The target is a bacterial protein annotated as a phage ABA sandwich domain-containing protein, and the sequence here may be just one domain of it.

Target sequence: MREQLISAGLWDPSNPNNPARSITAARQVMRRLAVRFRYQGQDAKGHYEYVVYEPQTGSTIATGRGETPAIAICRAALQARRRN

The binder is an antibody Fv, numbered sequentially along each chain rather than by an antibody convention.

Starting design: VH: QVQLVQSGAEVKKPGSSVKVSCKASGGIFKNYIIGWVRQAPGQGLEWVGSVYPSYGTTNYARKFQGRVTITADKSSNIAYMELTSLRFEDTAVYYCARVYGDEDYSSGDFLYLGVEVWGQGTTVTVSS VL: QSALTQPPSASGSPGQSVTISCTGTYNDIGNLDYVSWYQQHAGKVPKLMIFETDLRPSGVPDRFSGSKSGNTASLTVSGLQAEDEADYYCSSGVKGKILLVFGGGTKLTVL

The two are predicted to dock like this:
């Protein structure tokens, strides 16, 4: 996860923190995209879902799912970067 | 397009009540915090309160506690603000607002990012 | 009660930079990490200019910038233009609640 974020320009390689293991660090990944995102809920397996959305249209730009909020946020950010 | 469309202007007498509606369109109503902000003539923006339609949770600014009721009807995508015991100083434009914020699951705190969509405003005039 | 203090007015000439401050009270210092800024032209609804202290929504010119130092957030408007004449409000959340507090507003005049 951390290496994917670095390759996408979403994480500073000199920062030793792991965004997949810290919700605070995961939120900093989203700040680099300057996007709005929100917690959407948990699925039937209890996985967290986060979405990146365009406020003016209400369109979902990206969705991330994970066993923790931090993983879900990082996956949503990576998808948003790829669709940009 | 996400839009918040409010009910029309109201003229009310002191001591009466007003109920302003706010219909959300073009978006998922259950995923939004719906807030209410007022602005008296020549004055600044003032927070009234909010509802989170998915949970029915409400929060009211202390100034309005006991006089305001904020509700939401998920089936129609309409939020309401009712203000009772109206006074002359309640004369204002009342905005409904989609608030950017969500529950921080790991800390239990809400994340407060601001207002991202504004309704057109509803003028309430309290006059005898 | 307002937890956020703004100067009531600010002014500048075209092409200059102007900075509007937003100072939190003791109880709201921690919430200044999520400061937002709104522009309101006379008779219009407010428009979000800055969110999360220093981020610009799509469509907001890069001459609008946000920053924070201690318990004071700032909106800077560089390359001032006539259309920047408006009222500007800061806002922050209250810890643990969906309850926004607004600053008193700053009337920006372009001379």
């Amino acid at each position: 996860m951390r290496e994917q974020l670095i390759s996408a320009g979403l994480w500073d390689p000199s920062n030793p923190n792991n965004p997949a293991r810290s919700i605070t660090a995961a939120r900093q990944v989203m700040r680099r995209l300057a996007v709005r995102f929100r917690y959407q809920g948990q699925d039937a397996k209890g996985h967290y879902e986060y979405v990146v959305y365009e406020p003016q249209t209400g369109s979902t730009i990206a969705t991330g799912r994970g066993e923790t909020p931090a993983i879900a946020i990082c996956r949503a950010a990576l998808q948003a970067r790829r669709r940009n | 397009q996400v839009q918040l469309v409010q009910s029309g202007a109201e003229v009310k007498k002191p001591g009466s009540s007003v109920k302003v509606s706010c219909k959300a369109s073009g978006g998922i109503f259950k995923n939004y915090i719906i807030g209410w902000v007022r602005q008296a003539p020549g004055q600044g923006l003032e927070w009234v309160g909010s509802v989170y339609p998915s949970y029915g949770t409400t929060n009211y600014a202390r100034k309005f506690q006991g006089r305001v009721t904020i509700t939401a009807d998920k089936s129609s995508n309409i939020a309401y603000m009712e203000l009772t015991s109206l006074r002359f100083e309640d004369t204002a434009v009342y905005y409904c607002a989609r608030v950017y914020g969500d529950e921080d699951y790991s800390s239990g705190d809400f994340l407060y990012l601001g207002v991202e969509v504004w309704g057109q405003g509803t003028t309430v005039t309290v006059s005898s | 009660q307002s937890a956020l203090t703004q100067p009531p007015s600010a002014s500048g000439s075209p092409g200059q930079s102007v900075t509007i401050s937003c100072t939190g009270t003791y109880n709201d210092i921690g919430n200044l990490d999520y400061v937002s800024w709104y522009q309101q032209h006379a008779g219009k609804v407010p428009k979000l200019m800055i969110f999360e202290t220093d981020l610009r929504p799509s469509g907001v010119p890069d001459r609008f910038s946000g920053s924070k130092s201690g318990n004071t957030a700032s909106l800077t408007v560089s390359g001032l233009q006539a259309e920047d004449e408006a009222d500007y409000y800061c806002s922050s959340g209250v810890k643990g609640k969906i309850l926004l507090v607004f600053g008193g507003g700053t009337k920006l005049t372009v001379l």

The site on the target spans helices (Ile23, Arg27, Arg31, Pro69), strands (Arg36 to Tyr39, Tyr48, Tyr53) and loops (Ala34, Glu54 to Gly58). Every structure here is a model, and every outcome is a prediction drawn from such models, not a measurement. Each step is compared with the baseline, the best design up to that point.

What happens with light-chain p.Leu55Asp, in CDR-L2? It underperforms the starting design in silico. Leucine packs against the target's Arg31 and Ala34, whereas the aspartate variant cannot be placed with confidence. A carboxylate might seem a natural partner for arginine, but this spot probably calls for nonpolar contact with alanine and the arginine's carbon chain.

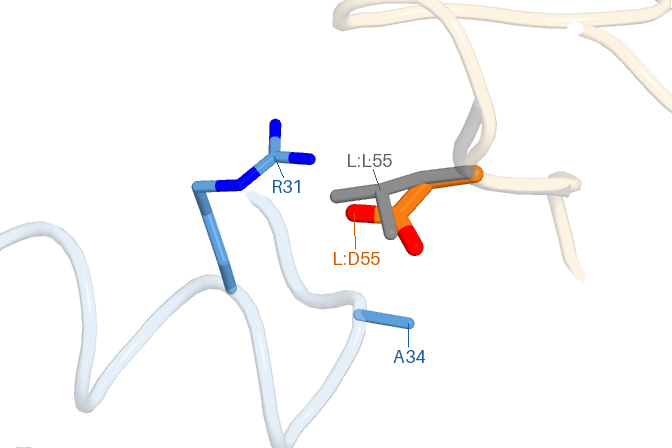
Light-chain p.Leu55Asp overlaid on the earlier pose by target Arg31 and Ala34, with the old side chain gray, the new one orange and target residues blue. These views use one predicted model apiece and draw its polar contacts as dashes; only those that persist from model to model count as bonds in the text.

And light-chain p.Asp54Glu, next door? In silico, it underperforms the baseline. Aspartate forms a salt bridge with the target's Arg31, and with glutamate the model finds no reliable pose. The charge is unchanged, so the extra methylene may put the carboxylate in the wrong place.

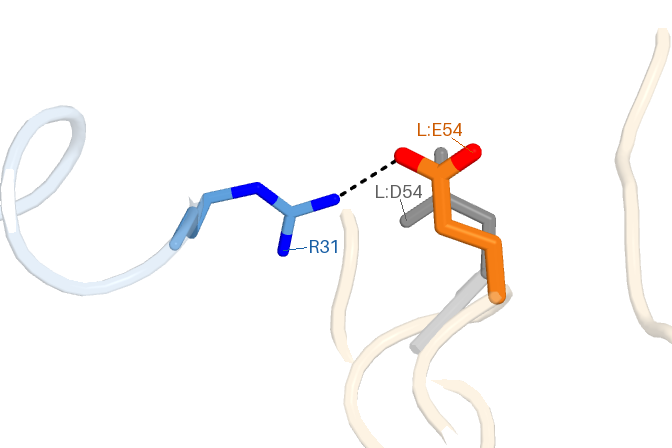
Light-chain p.Asp54Glu beside target Arg31.

How does heavy-chain p.Glu116Gln fare in CDR-H3? This mutation underperforms in silico. Glutamate makes a salt bridge with the target's Arg36 and both hydrogen-bonds to and packs against its Tyr53. The variant's placement is uncertain. Since glutamine has nearly the same shape, the missing charge is the likely cause.

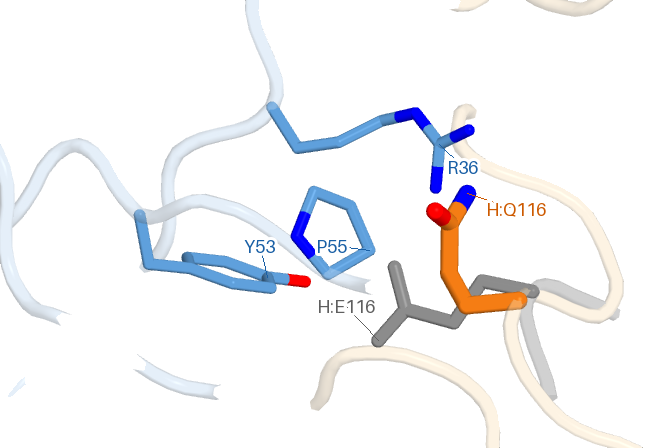
Heavy-chain p.Glu116Gln overlaid on the earlier pose, with target Arg36, Tyr53 and Pro55.

What about heavy-chain p.Tyr32Val, in CDR-H1? It outperforms the baseline in silico and is carried forward. Tyrosine only grazes the target's Arg38, and so does valine. The contacts leave the gain unexplained, although a smaller side chain could let the loop settle differently.

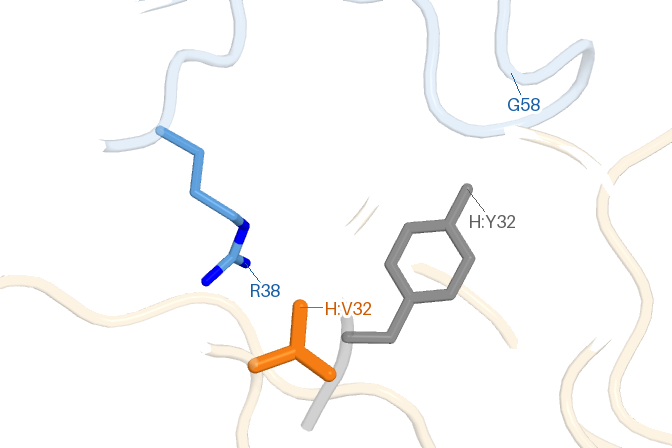
Heavy-chain p.Tyr32Val near target Arg38 and Gly58.

What does light-chain p.Phe51Trp do, in the framework just before CDR-L2? It underperforms in silico by a wide margin. Phenylalanine lies against the target's Ala34 and Arg36, while the tryptophan variant has no dependable pose. The larger indole may not fit the space that a phenyl ring fills.

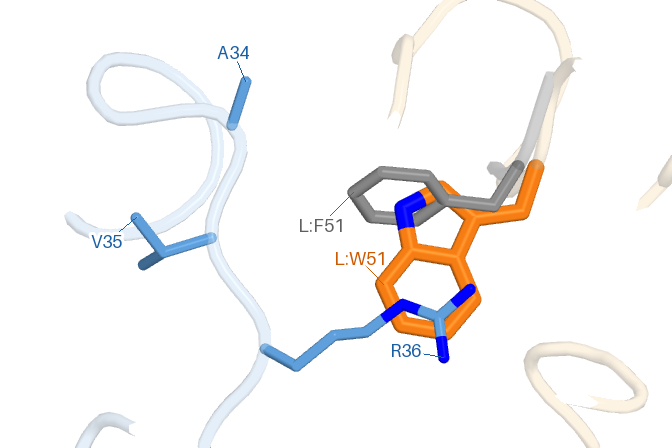
Light-chain p.Phe51Trp overlaid on the earlier pose, with target Ala34, Val35 and Arg36.

Suppose the light chain takes p.Phe51Tyr + p.Leu55Phe? The pair heavily underperforms in silico. The original residues form a nonpolar surface against the target's Arg31, Ala34 and Arg36, and the variant cannot be docked convincingly. Both replacements add bulk, so crowding is plausible, but we cannot assign it to either one.

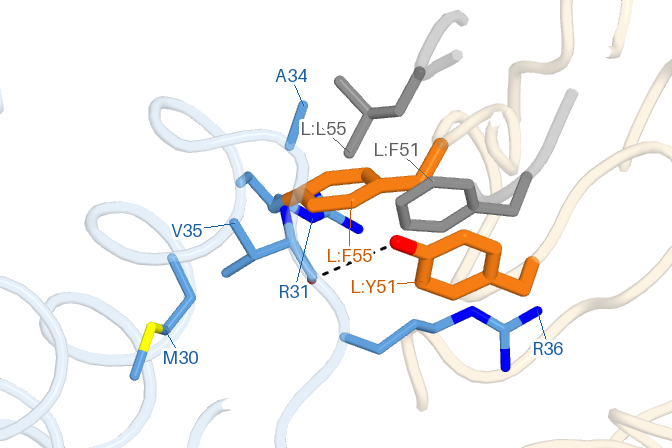
Light-chain p.Phe51Tyr + p.Leu55Phe, with target Arg31, Ala34 and Arg36.

Where does heavy-chain p.Phe29Gln, in CDR-H1, leave us? With a design that outperforms in silico and becomes the baseline. Neither residue keeps a steady contact with the target at this stage. Trading an aromatic ring for a polar amide may reshape the loop, but the contacts offer no explanation.

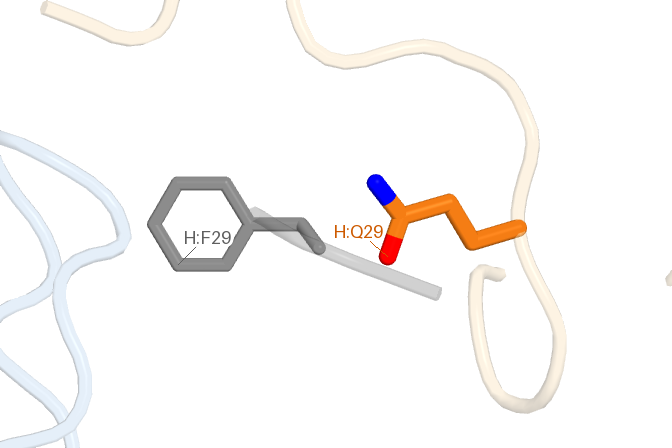
Heavy-chain p.Phe29Gln, with the old binder overlaid on the new pose and no target residue near enough to draw.

What comes of light-chain p.Leu55Met? In silico it underperforms badly. Leucine's packing on the target's Arg31 and Ala34 gives way to an uncertain pose. Methionine is also nonpolar and similar in size, which suggests that leucine's compact, branched shape matters as well as its greasiness.

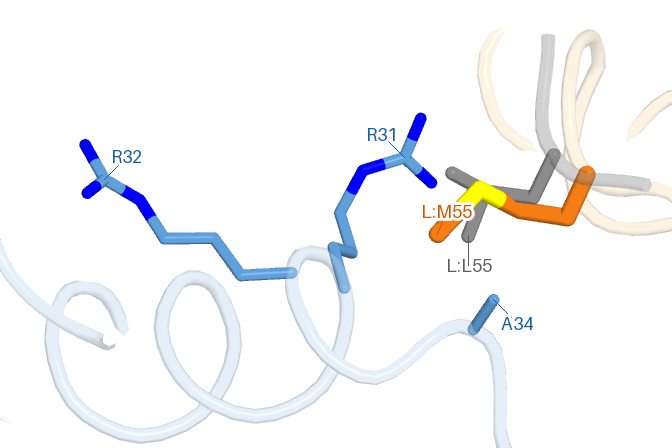
Light-chain p.Leu55Met, with target Arg31, Arg32 and Ala34.

How about heavy-chain p.Tyr100Val, in CDR-H3? The variant greatly underperforms in silico. Tyrosine packs on the target's Arg36, but with valine the antibody adopts a different pose, in which this position meets the target's Tyr48. A broad ring can lie along an arginine as valine cannot, and that may help hold the original orientation.

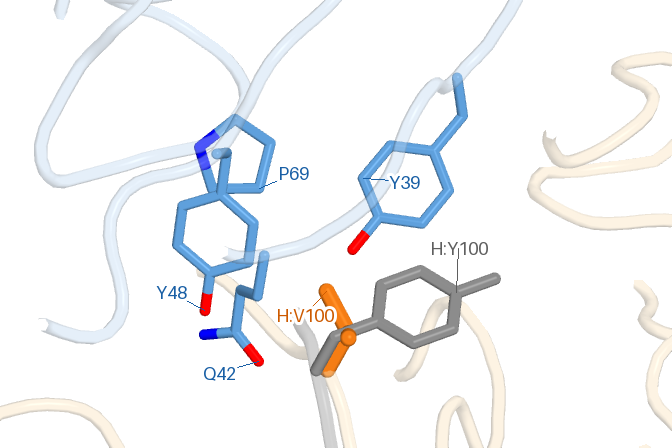
Heavy-chain p.Tyr100Val, with the old binder overlaid on the new pose, near target Tyr39, Tyr48 and Pro69.

What follows from heavy-chain p.Asn31Leu + light-chain p.Arg56Gly, in CDR-H1 and CDR-L2? Together they underperform sharply in silico. In the baseline, the asparagine hydrogen-bonds to the backbone of the target's Tyr39, and the arginine just brushes its Ala34. No trustworthy pose emerges for the variant. Leucine's side chain cannot make that bond and glycine may loosen its loop, so either could be responsible.

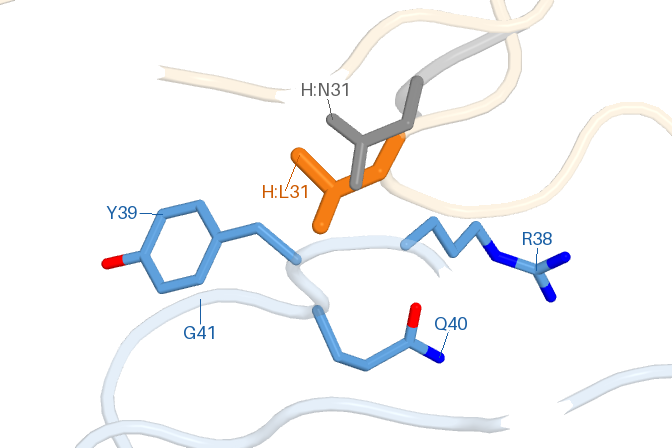
Heavy-chain p.Asn31Leu, with target Arg38, Tyr39 and Gln40.

What is the effect of heavy-chain p.Gly114Asp, in CDR-H3? It outperforms in silico, and the baseline now includes it. Glycine has no lasting contact with the target, whereas aspartate forms a salt bridge with the target's Arg36. Heavy-chain Tyr100 also gains a hydrogen bond to the backbone of target Phe37. A guanidinium group can engage more than one carboxylate, so the new acid probably complements heavy-chain Glu116.

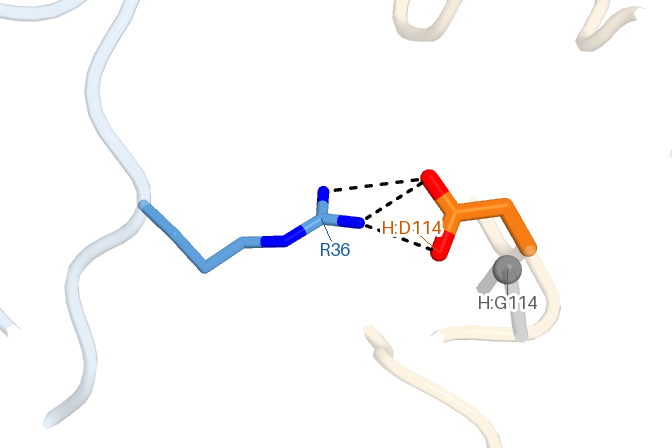
Heavy-chain p.Gly114Asp beside target Arg36.

And nearby in that loop, heavy-chain p.Tyr112Trp? This step underperforms in silico. Either ring makes only glancing contact with the target's Arg36. Elsewhere, heavy-chain Tyr100 gains packing on target Tyr53, and light-chain Glu52 on target Arg31. These additions do not account for the decline, and they show that more contact need not mean a better prediction.

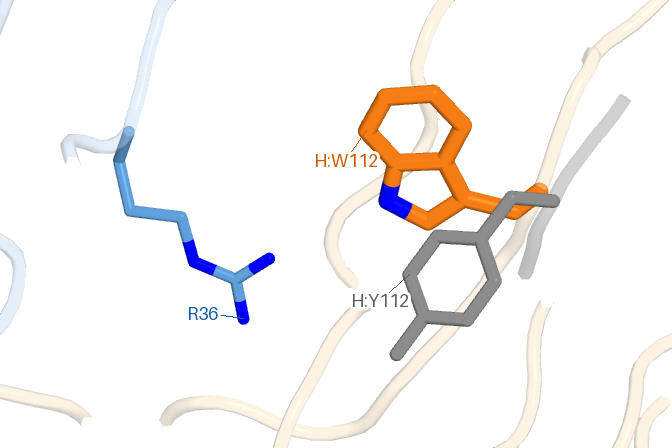
Heavy-chain p.Tyr112Trp near target Arg36.

What do we get from heavy-chain p.Asp114Glu + light-chain p.Ser58Leu? A design that underperforms in silico by a large margin. Glutamate keeps the salt bridge to the target's Arg36, and heavy-chain Tyr100 gains packing on its Phe37. In CDR-L2, serine's faint contact with target Glu54 disappears with leucine. So little is visibly lost that the contacts explain the drop poorly, and neither mutation can be singled out.

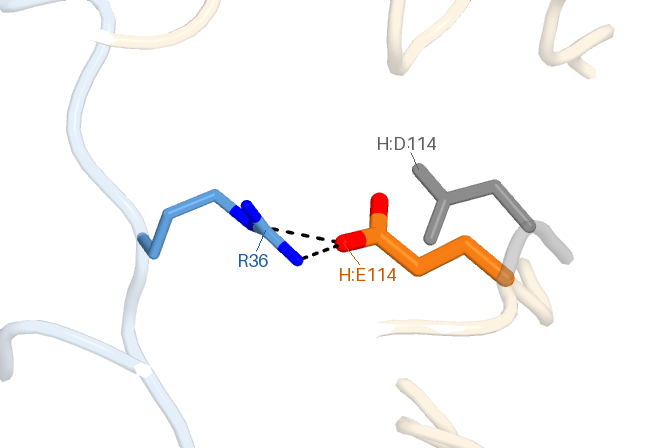
Heavy-chain p.Asp114Glu beside target Arg36.

How does heavy-chain p.Asp102Thr + light-chain p.Leu55Pro turn out? The combination severely underperforms in silico, and the pose shifts. The CDR-H3 aspartate packs on the target's Arg27 and forms a salt bridge with it, while threonine merely skims target Phe37. Proline gives up leucine's hold on target Arg31 and Ala34, and may also constrain the backbone. Both losses plausibly contribute.

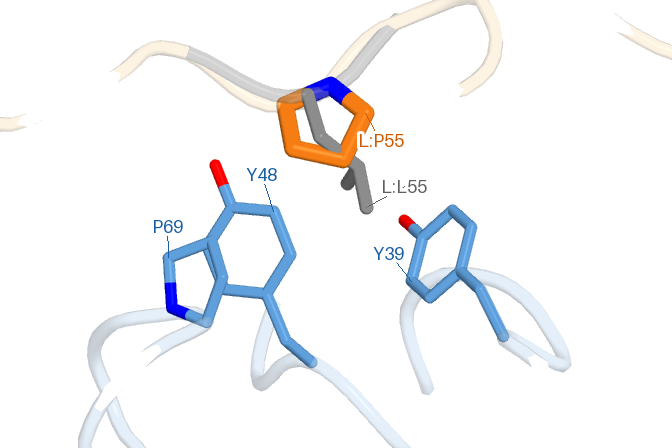
Light-chain p.Leu55Pro, with the old binder overlaid on the new pose, and target Tyr39, Tyr48 and Pro69.

What does light-chain p.Asp54Gln bring? In silico, it underperforms the baseline by a long way. The salt bridge to the target's Arg31 goes, and glutamine makes no stable contact instead. Light-chain Glu52 also loses its backbone hydrogen bond with that arginine, and light-chain Leu55 comes off target Ala34. Taken with the glutamate result, this suggests that a short acid here steadies the neighboring contacts.

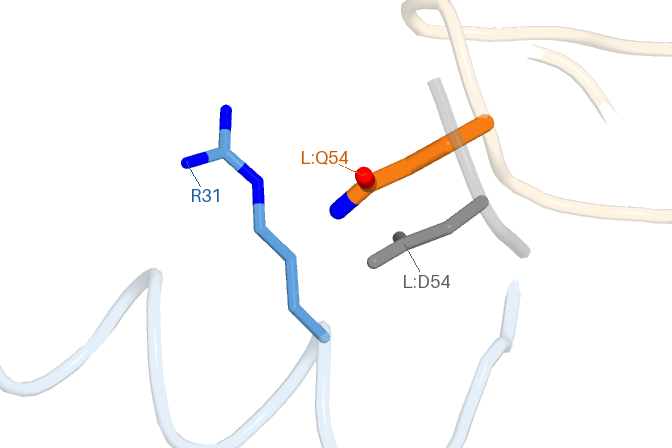
Light-chain p.Asp54Gln beside target Arg31.

What if the mutation is light-chain p.Leu55Arg? It strongly underperforms in silico. Arginine packs on the target's Arg31 and hydrogen-bonds to the backbone of its Arg31 and Leu33, but it drops the Ala34 contact and brings like charges together. Heavy-chain Tyr100 gains packing on target Phe37 and Tyr53, while heavy-chain Glu116 loses packing on target Tyr53 and Pro55. Repulsion may add to the cost, but the other replacements here point to the loss of leucine's fit as the common problem.

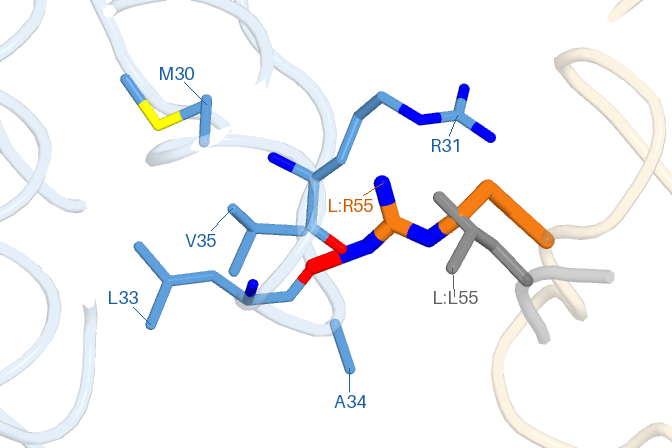
Light-chain p.Leu55Arg, with target Arg31, Leu33 and Ala34.

How do heavy-chain p.Tyr52Ile + light-chain p.Leu32Gly behave, in CDR-H2 and CDR-L1? They outperform the baseline in silico, and both are kept. Neither position touches the target consistently, before or after. Light-chain Tyr34 now packs on the target's Arg31, while heavy-chain Leu111 leaves its Arg27. The benefit is probably indirect, perhaps through rearranged loops, and the credit belongs to the pair.

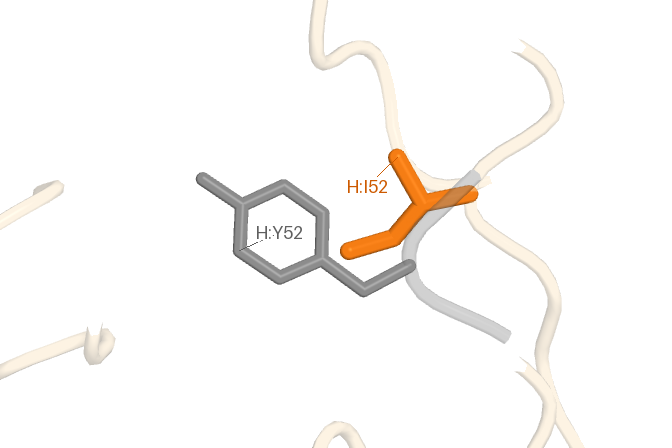
Heavy-chain p.Tyr52Ile, with no target residue near enough to draw.

What is the result of heavy-chain p.Asp102Val? Valine underperforms aspartate in silico. It packs on the target's Arg27 but cannot form aspartate's salt bridge. Also lost are a hydrogen bond that heavy-chain Gln29 by now makes to target Arg38, and the packing of heavy-chain Tyr105 on target Ile23. As the threonine variant hinted, this position seems to benefit from a negative charge.

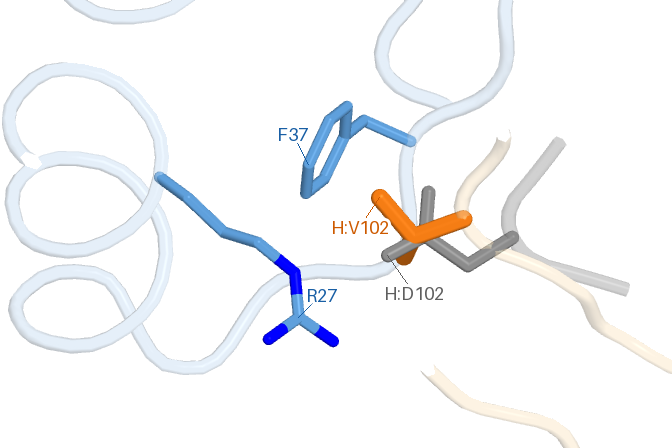
Heavy-chain p.Asp102Val, with target Arg27 and Phe37.

The best design overall therefore carries heavy-chain p.Phe29Gln + p.Tyr32Val + p.Tyr52Ile + p.Gly114Asp and light-chain p.Leu32Gly. It far outperforms the starting design in silico, and its interface is predicted with confidence.

Final design: VH: QVQLVQSGAEVKKPGSSVKVSCKASGGIQKNVIIGWVRQAPGQGLEWVGSVIPSYGTTNYARKFQGRVTITADKSSNIAYMELTSLRFEDTAVYYCARVYGDEDYSSGDFLYLDVEVWGQGTTVTVSS VL: QSALTQPPSASGSPGQSVTISCTGTYNDIGNGDYVSWYQQHAGKVPKLMIFETDLRPSGVPDRFSGSKSGNTASLTVSGLQAEDEADYYCSSGVKGKILLVFGGGTKLTVL

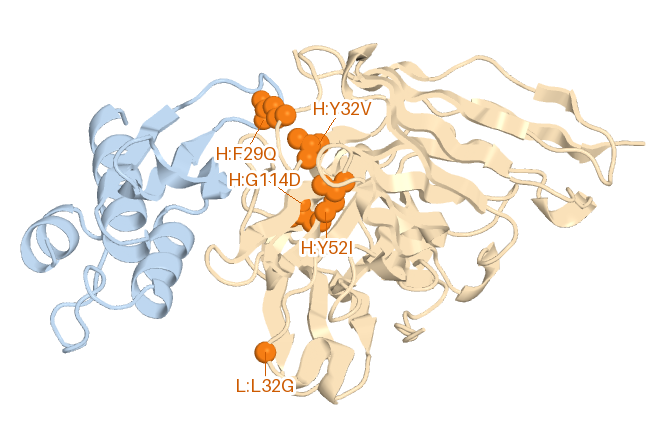
The whole final complex, with the target pale blue, the binder pale orange and side chains that differ from the start as orange spheres.

So what does this target want from a binder? The predictions favor acids facing its arginines: heavy-chain Asp102 for Arg27, light-chain Glu52 and Asp54 for Arg31, and heavy-chain Asp114 and Glu116 for Arg36. Around these, they favor closely fitted packing, with light-chain Leu55 on target Arg31 and Ala34, light-chain Phe51 on Ala34 and Arg36, and the ring of heavy-chain Tyr100 along Arg36.

The final model also has heavy-chain Tyr105 against the target's Ile23, Tyr39, Tyr48 and Pro69, and heavy-chain Val2 pairing backbone to backbone with its Gln56, though neither position is varied here. Away from these anchors, the predictions favor some smaller or more polar loop residues, for reasons that remain unclear.

They argue against neutralizing the acids, lengthening light-chain Asp54, enlarging light-chain Phe51 or heavy-chain Tyr112, shrinking heavy-chain Tyr100 to valine, and replacing light-chain Leu55, even with something as similar as methionine.